Designing a nanobody against a Spirochaetaceae FeoA family protein

An arginine stands on one strand of this target site, a positive charge on a surface that also offers a tryptophan, several valines and an aspartate in a loop. The target is a FeoA family protein from Spirochaetaceae, and the binder is a nanobody, numbered sequentially along its chain. Every structure and every effect on binding described here is a computational prediction, not a measurement.

Target sequence: MCTLDRLSAGCRGVIDSLQGGNGFISRVSAIGFTPDTVVTMVSRRGRGPVLVWLRDSEVALGRGEAAKITVREVL

Starting nanobody: QVQLQESGGGLVQAGGSLRLSCAASGSTSGITDMGWYRQAPGKQREFVAISSKTSGPAAGSVKGRFTISRDNAKNTVYLQMNSLEPEDTAVYYCNVLKLVTEYWGQGTQVTVSA

Predicted structure:
Amino acid sequence: MCTLDRLSAGCRGVIDSLQGGNGFISRVSAIGFTPDTVVTMVSRRGRGPVLVWLRDSEVALGRGEAAKITVREVL
Amino acid sequence: QVQLQESGGGLVQAGGSLRLSCAASGSTSGITDMGWYRQAPGKQREFVAISSKTSGPAAGSVKGRFTISRDNAKNTVYLQMNSLEPEDTAVYYCNVLKLVTEYWGQGTQVTVSA
């Protein structure tokens, strides 16, 4: 288990849970960040936002936002 | 079980192009993502490109030069590599996701000479 922001580029995680306020959870769930969905890290560079691949879409998330999404790593 | 057959690797001069192919066979129902990774000697495996349906993003280091595509009728993913540089020299691996399980090809060598 780790947070989404800690996935290395090219690695995948299965979404386990979301943390944060109702507004945040509602917004990212609508994009597709829901339990049991597979997400792939596309780009994690330095200090900037992360780019992830989910449900045939590339989504940008802030590091703080990604840190609120818990995943089970696909090994 | 999913079996992956890669092809299209080889030796090419800098500035040249190659097209890699990877055909999936066996129990292919439920494949969602197909993609490409590469590993140069002494380095960690690096993400190259991923597709869920027909196209998708590429890693920043190859963006604009490499394009992923799929022929879903053949369960085949392609990597079009243009403007190749010596730094692109690596073993390229096909990767597919079926449910939550990854499958990997044996790899195909790409060598880019100056």
């Amino acid at each position: 288990m780790c947070t989404l922001d800690r996935l290395s580029a090219g690695c995948r995680g299965v979404i386990d849970s979301l943390q944060g306020g109702n507004g945040f959870i509602s917004r990212v769930s609508a994009i597709g960040f829901t339990p049991d969905t597979v997400v792939t890290m596309v780009s994690r560079r330095g200090r900037g936002p992360v780019l992830v691949w989910l449900r045939d879409s590339e989504v940008a998330l802030g590091r703080g936002e990604a840190a609120k999404i818990t995943v089970r790593e696909v090994l | 079980q999913v079996q992956l057959q890669e092809s299209g690797g080889g030796l090419v001069q800098a500035g040249g192009s190659l097209r890699l192919s990877c055909a999936a066979s066996g129990s292919t129902s439920g494949i969602t993502d197909m993609g490409w990774y590469r590993q140069a000697p002494g380095k960690q495996r690096e993400f190259v490109a991923i597709s869920s349906k027909t196209s998708g993003p590429a890693a920043g280091s190859v963006k604009g030069r490499f394009t992923i595509s799929r022929d879903n009728a053949k369960n085949t993913v392609y990597l079009q590599m243009n403007s190749l540089e010596p730094e692109d020299t690596a073993v390229y691996y096909c990767n597919v996701l079926k449910l939550v399980t990854e499958y990997w090809g044996q790899g195909t060598q790409v060598t880019v000479s100056a």

At the start, the binder's Asp33, Asn95 and Glu102 surround the target's Arg12. CDR2 lies over the target's Trp53 and Asp56, while framework residues Tyr37 and Phe47 meet the target's Gly10. Each round makes substitutions in the current lead, initially this design, and is compared with it.

Round 1 makes V100T in CDR3, where the binder's valine rests against the target's Val14. Predicted binding is essentially unchanged, and the lead stays. Threonine keeps the contact, probably because it has nearly the same branched shape.

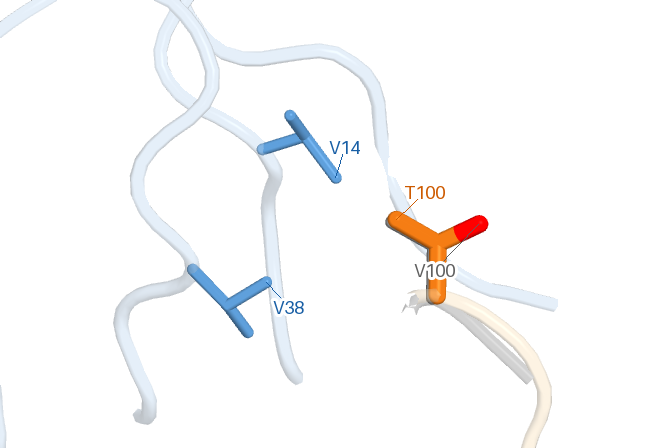
V100T beside the target's Val14 and Val38, with the old side chain gray, the new one orange and target residues blue. These views use one predicted model apiece and draw its polar contacts as dashes; a bond that most other predictions lack is treated as absent in the text.

Round 2 pairs S52D with K53R in CDR2. The binder's Ser52 hydrogen-bonds to the target's Trp53, and both it and Lys53 touch the target's Asp56. The variant ranks far worse, with no reliable placement on the target. A new carboxylate beside Asp56 may be repelled, though the arginine could also contribute.

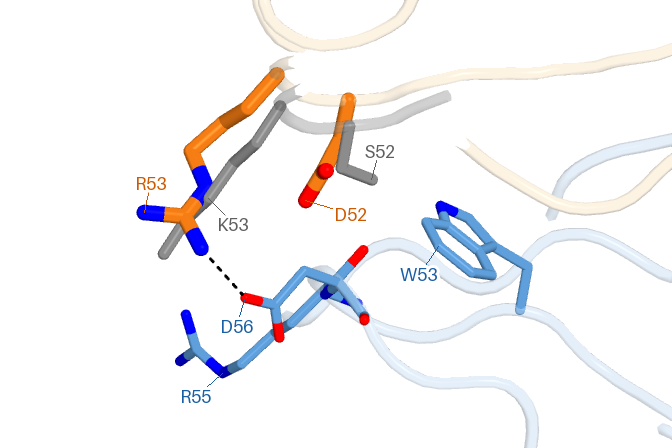
S52D and K53R with the target's Trp53, Arg55 and Asp56.

Round 3 combines D33M in CDR1 with L99T in CDR3. Asp33 forms a salt bridge with the target's Arg12, whereas Leu99 only grazes the target's Val38. The pair comes out behind in the prediction, and its binding position is uncertain. Methionine cannot pair with a charge, which is the likelier cause, but the effects are not separated.

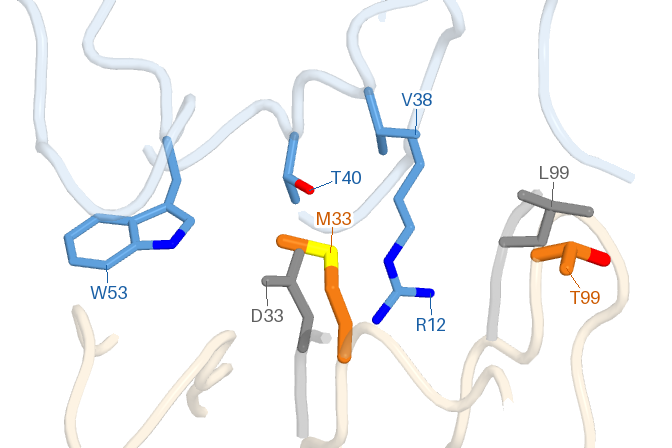
D33M and L99T with the target's Arg12, Val38, Thr40 and Trp53.

Round 4 brings D33E and P57Y. Asp33 holds the bridge to Arg12, and Pro57 in CDR2 lies against the target's Val42, Trp53 and Glu58. This design ranks far higher and becomes the current lead. Glu33 keeps the bridge, and Tyr57 adds the target's Leu51 to the proline's contacts. The binder's Ser52 switches its hydrogen bond from Trp53 to the target's Asp56, and Ser55 bonds to that aspartate's backbone. Broader nonpolar contact, a loop freed of proline or the longer acid could each be responsible.

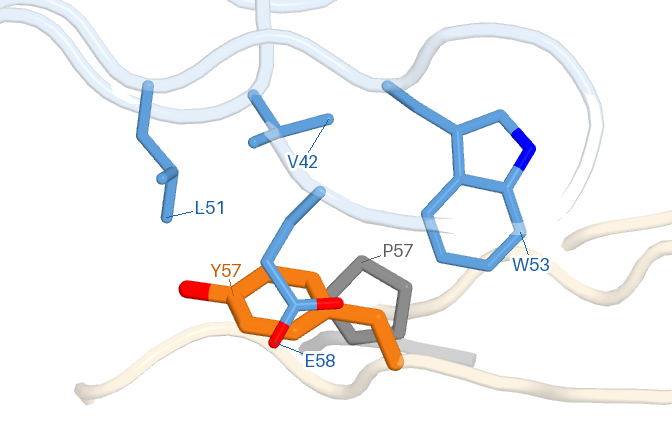
P57Y with the target's Val42, Leu51, Trp53 and Glu58.

Round 5 tests E102Q in CDR3, where the glutamate forms a salt bridge with Arg12 and touches the target's Val74. Predicted binding is improved, and Gln102 is carried forward. It hydrogen-bonds to Arg12 and still meets Val74. The contacts alone do not explain the gain; perhaps, with Glu33 already pairing with the arginine, a neutral amide is cheaper to bury than a second acid.

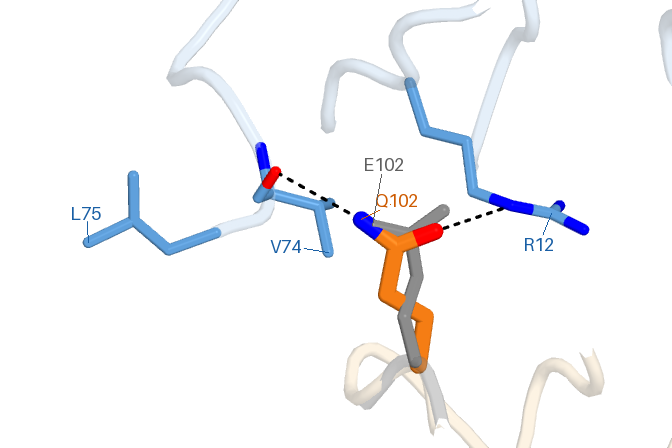
E102Q with the target's Arg12, Val74 and Leu75.

Round 6 follows with Q102I, replacing the glutamine that bonds to Arg12 and lies against Val74. The result ranks far lower, so glutamine stays. Isoleucine touches Arg12 without a hydrogen bond and no longer meets Val74, while contacts shift around CDR1 and CDR2. The position seems to need both reach and a polar tip.

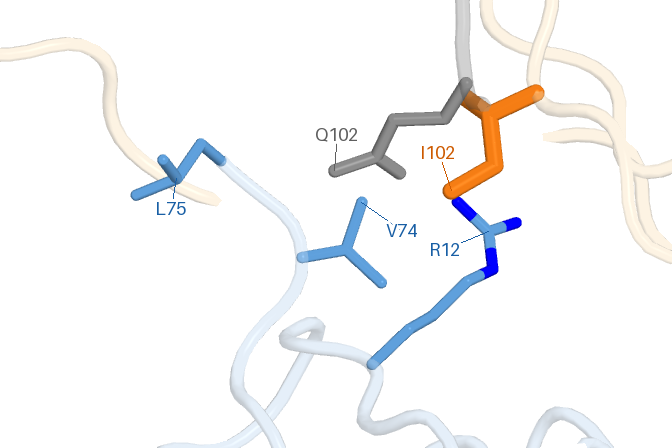
Q102I with the target's Arg12, Val74 and Leu75.

In round 7, L97A shortens a CDR3 leucine that lies against the target's Arg12 and Val38. This is expected to hurt greatly and is not kept. Alanine still touches Arg12 but loses Val38, and the binder's Tyr37 and Phe47 also lose contacts. Leucine probably fills a nonpolar space and helps seat the whole nanobody.

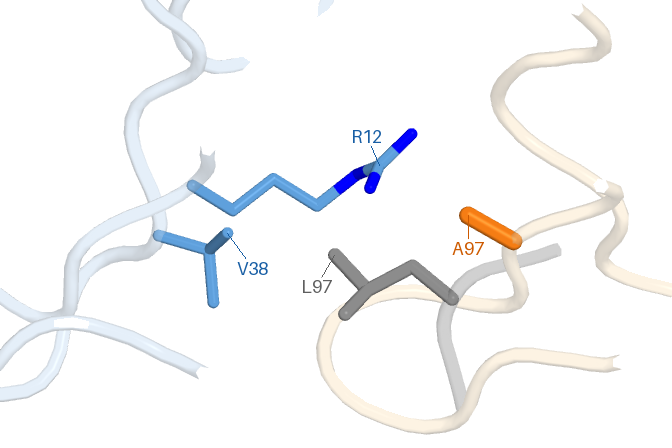
L97A with the target's Arg12 and Val38.

Round 8 introduces V100Y and Q102F. In the current lead, Val100 touches the target's Val14 and Val38, and Gln102 engages Arg12 and Val74. The variant falls far behind in the prediction, without a dependable docked structure. The rings may crowd this edge of the site, and phenylalanine cannot replace the amide's hydrogen bond.

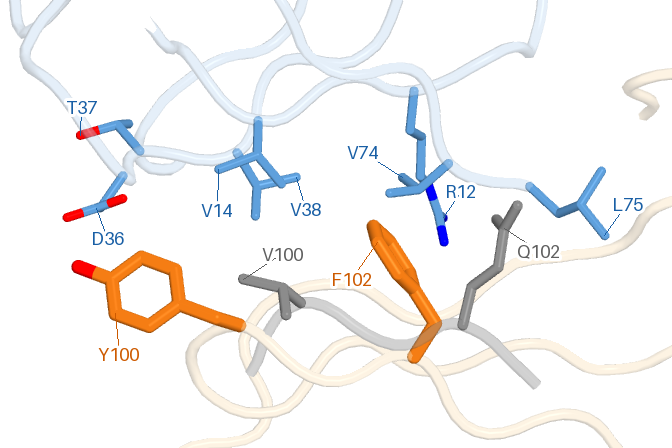
V100Y and Q102F with target residues including Arg12, Val14, Val38 and Val74.

Round 9 makes Y57S, removing the ring that covers the target's Val42, Leu51, Trp53 and Glu58. It ranks about the same, and the lead retains tyrosine. Serine gives up Val42 and Leu51, keeps Trp53 and hydrogen-bonds to Glu58. That bond may offset the lost surface, or the ring may have mattered little in round 4.

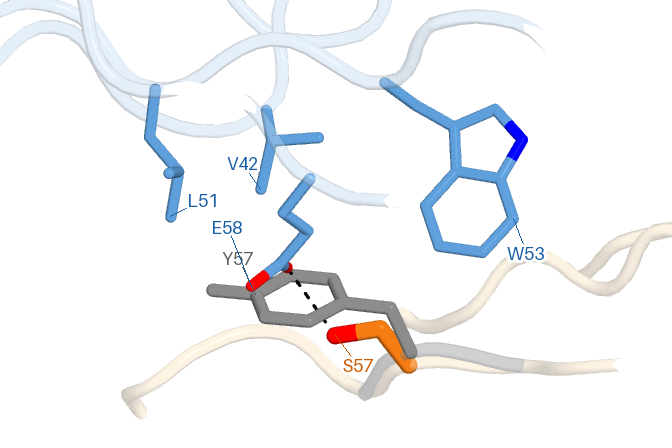
Y57S with the target's Val42, Leu51, Trp53 and Glu58.

Round 10 combines E33D with S52G. Glu33 bridges to Arg12, and Ser52 hydrogen-bonds to the target's Asp56. The pair comes out ahead in the prediction and becomes the current lead. The restored Asp33 keeps the bridge and adds a hydrogen bond to the target's Trp53. Gly52 makes little contact itself, but the backbone of the binder's Lys53 and Thr54 now bonds to Asp56, and Ile50 regains the target's Thr40. Glycine may let the loop settle around the aspartate, although neither substitution is tested alone.

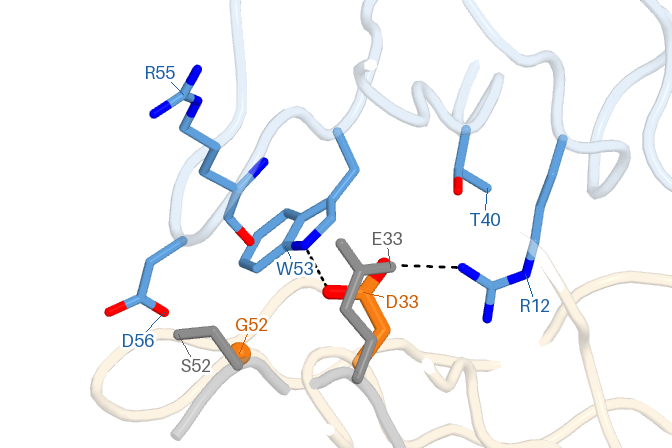
E33D and S52G with the target's Arg12, Thr40, Trp53, Arg55 and Asp56.

Round 11 tries V100N with Q102V. Val100 meets the target's Val14 and Val38, while Gln102 now bonds to the backbone of the target's Leu75 as well as engaging Arg12 and Val74. Predicted binding is sharply reduced. Asn100 retains both valine contacts, but Val102 only touches Arg12. The resemblance to round 6 points toward position 102, without clearing the asparagine.

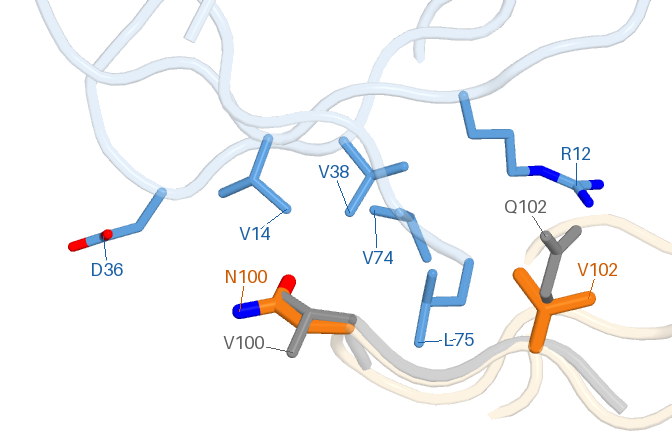
V100N and Q102V with target residues including Arg12, Val14, Val38, Val74 and Leu75.

Round 12 makes G52I and N95D. Gly52 sits lightly against the target's Trp53, Arg55 and Asp56, and Asn95 in CDR3 hydrogen-bonds to Arg12. The design ranks far worse, and its position on the target is unresolved. Isoleucine may obstruct the close approach of CDR2, or another acid near Asp33 may be unfavorable.

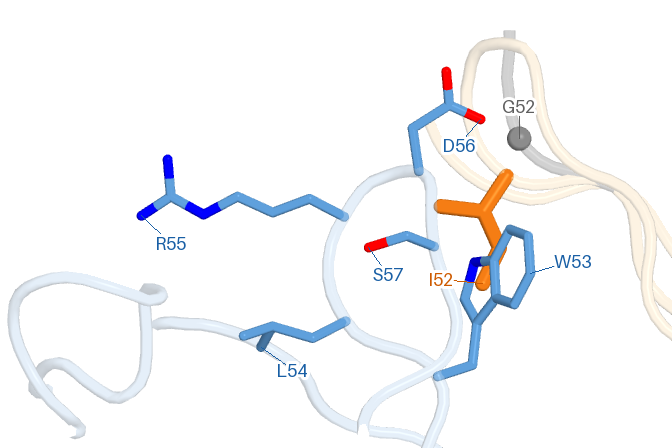
G52I, laid onto the earlier design's pose, with the target's Trp53, Arg55 and Asp56.

In round 13, D33I and L97D replace the aspartate that links Arg12 and Trp53 and the leucine that covers Arg12 and Val38. Together they rank far lower, yielding no trustworthy complex. Moving the acid to another neighbor of the arginine evidently does not compensate, perhaps because it puts a charge against Val38 and a hydrocarbon where polar bonds were.

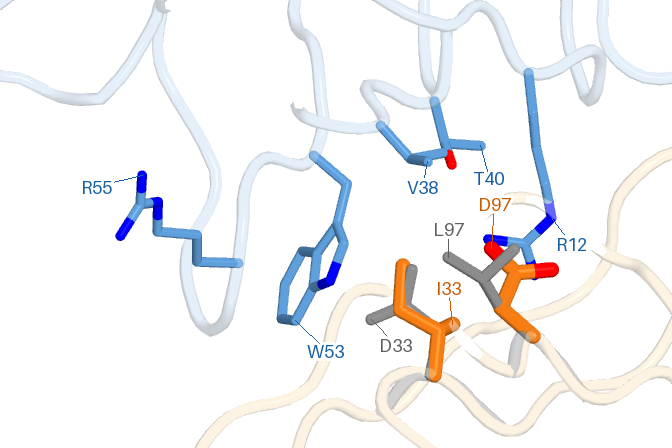
D33I and L97D, laid onto the earlier design's pose, with target residues including Arg12, Val38 and Trp53.

Round 14 changes only I50E, at a CDR2 isoleucine resting on the target's Thr40 and Trp53. The substitution is expected to hurt badly, and no convincing binding arrangement emerges. Burying a carboxylate against the tryptophan ring, close to the binder's Asp33, is probably costly.

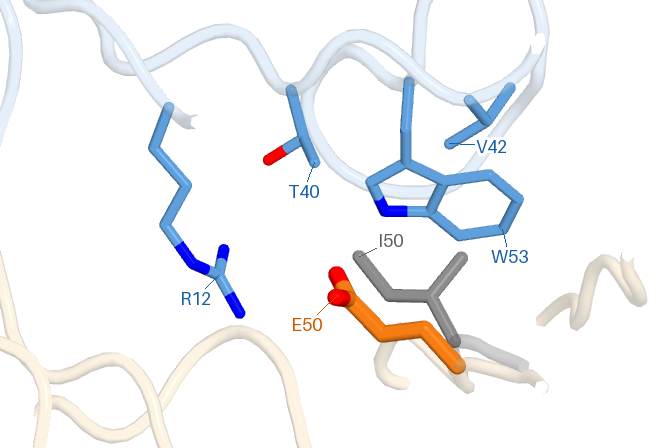
I50E, laid onto the earlier design's pose, with the target's Arg12, Thr40, Val42 and Trp53.

Round 15 tests Q102W, again replacing the glutamine that engages Arg12, Val74 and the Leu75 backbone. The variant comes out far behind in the prediction. Tryptophan touches Arg12 and Val74 but makes neither hydrogen bond, and the binder's Asp33 and Leu97 both lose hold of Arg12. The bulky ring appears to disturb the whole arrangement around the arginine.

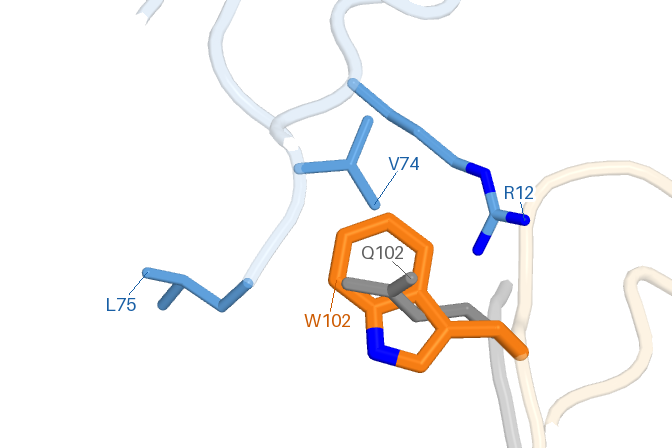
Q102W with the target's Arg12, Val74 and Leu75.

Round 16 pairs I50V with L97K. Ile50 contacts the target's Thr40 and Trp53, and Leu97 contacts Arg12 and Val38. Predicted binding is greatly reduced, with the placement left in doubt. Lysine brings a positive charge beside the arginine, a plausible cause, though the shorter valine may also leave a gap.

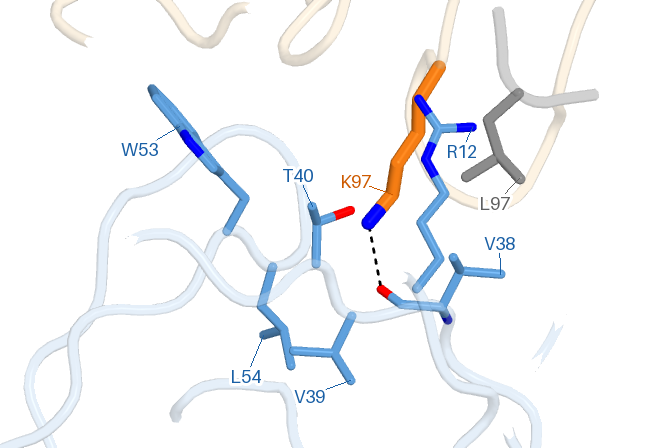
L97K with target residues including Arg12, Val38, Thr40 and Trp53.

Round 17 makes G52S and G56S in CDR2. Both glycines brush the target's Trp53, and Gly52 also skims Arg55 and Asp56. The design ranks worse, so the glycines stay. Ser52 hydrogen-bonds to the target's Asp56, but the backbone bonds from the binder's Lys53 and Thr54 disappear, as does Ile50's contact with Thr40. Ser56 adds no new contact. This reverses part of round 10 and supports a role for Gly52, although the second serine may share the cost.

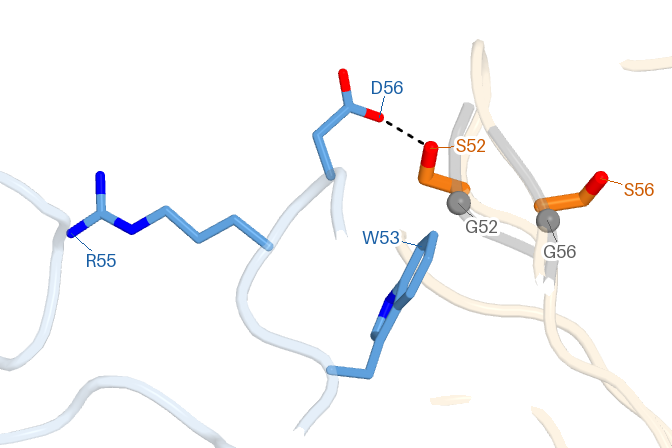
G52S and G56S with the target's Trp53, Arg55 and Asp56.

Round 18 combines D33F with S55K. Asp33 bonds to the target's Arg12 and Trp53, while the binder's Ser55 touches and hydrogen-bonds with the target's Asp56. The pair ranks far lower and cannot be placed with any certainty. Phenylalanine forfeits the salt bridge, and lysine, despite its complementary charge, may not fit the turn around Asp56.

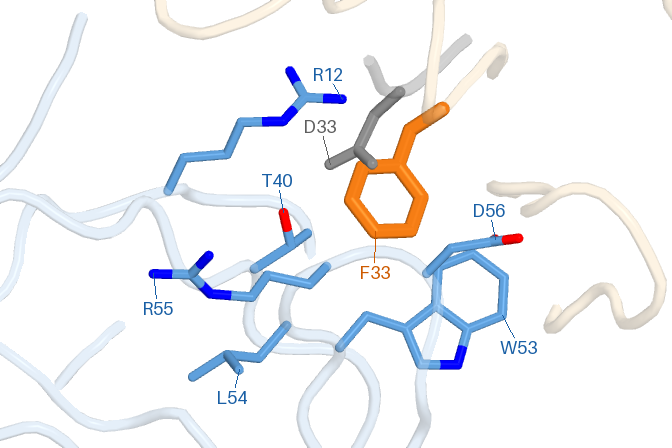
D33F with target residues including Arg12, Thr40, Trp53 and Asp56.

The best design overall is the lead from round 10. It differs from the start by S52G, P57Y and E102Q, ranks far higher, and has a confidently predicted interface.

Final nanobody: QVQLQESGGGLVQAGGSLRLSCAASGSTSGITDMGWYRQAPGKQREFVAISGKTSGYAAGSVKGRFTISRDNAKNTVYLQMNSLEPEDTAVYYCNVLKLVTQYWGQGTQVTVSA

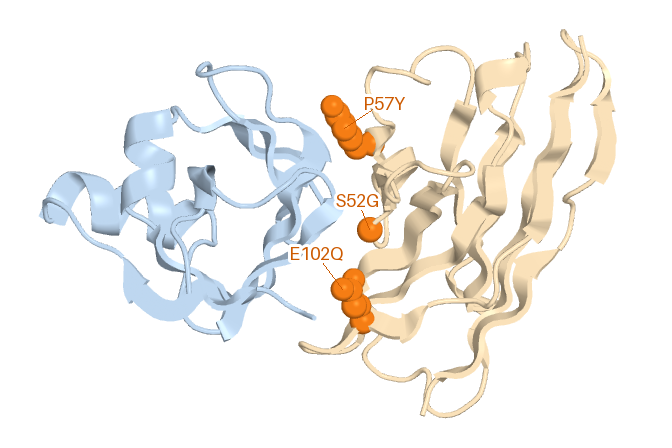
The final complex, with the target pale blue, the binder pale orange and side chains that differ from the start as orange spheres.

The predictions favor a binder that surrounds the target's Arg12 with an acid at position 33, an amide at 102 and leucine at 97, alongside Asn95. Aspartate and glutamate both serve at 33, while every nonpolar replacement ranks lower, though always in company with another substitution. At 102, glutamine is preferred to glutamate, and branched or aromatic side chains fare far worse. Leu97 appears to need its nonpolar bulk to reach the target's Val38.

Across the site, the predictions favor nonpolar Ile50 against the target's Thr40 and Trp53, and a compact CDR2 turn, with Gly52, that offers backbone hydrogen bonds to the target's Asp56. Framework Tyr37 and Phe47 remain against the target's Gly10 but are untested. There is latitude at binder position 57, which accepts tyrosine or serine, and at 100, which accepts valine or threonine. The changes the predictions disfavor are losing the acid at 33, placing charge at 50 or 97, shrinking 97, enlarging 52 and removing the polar tip at 102.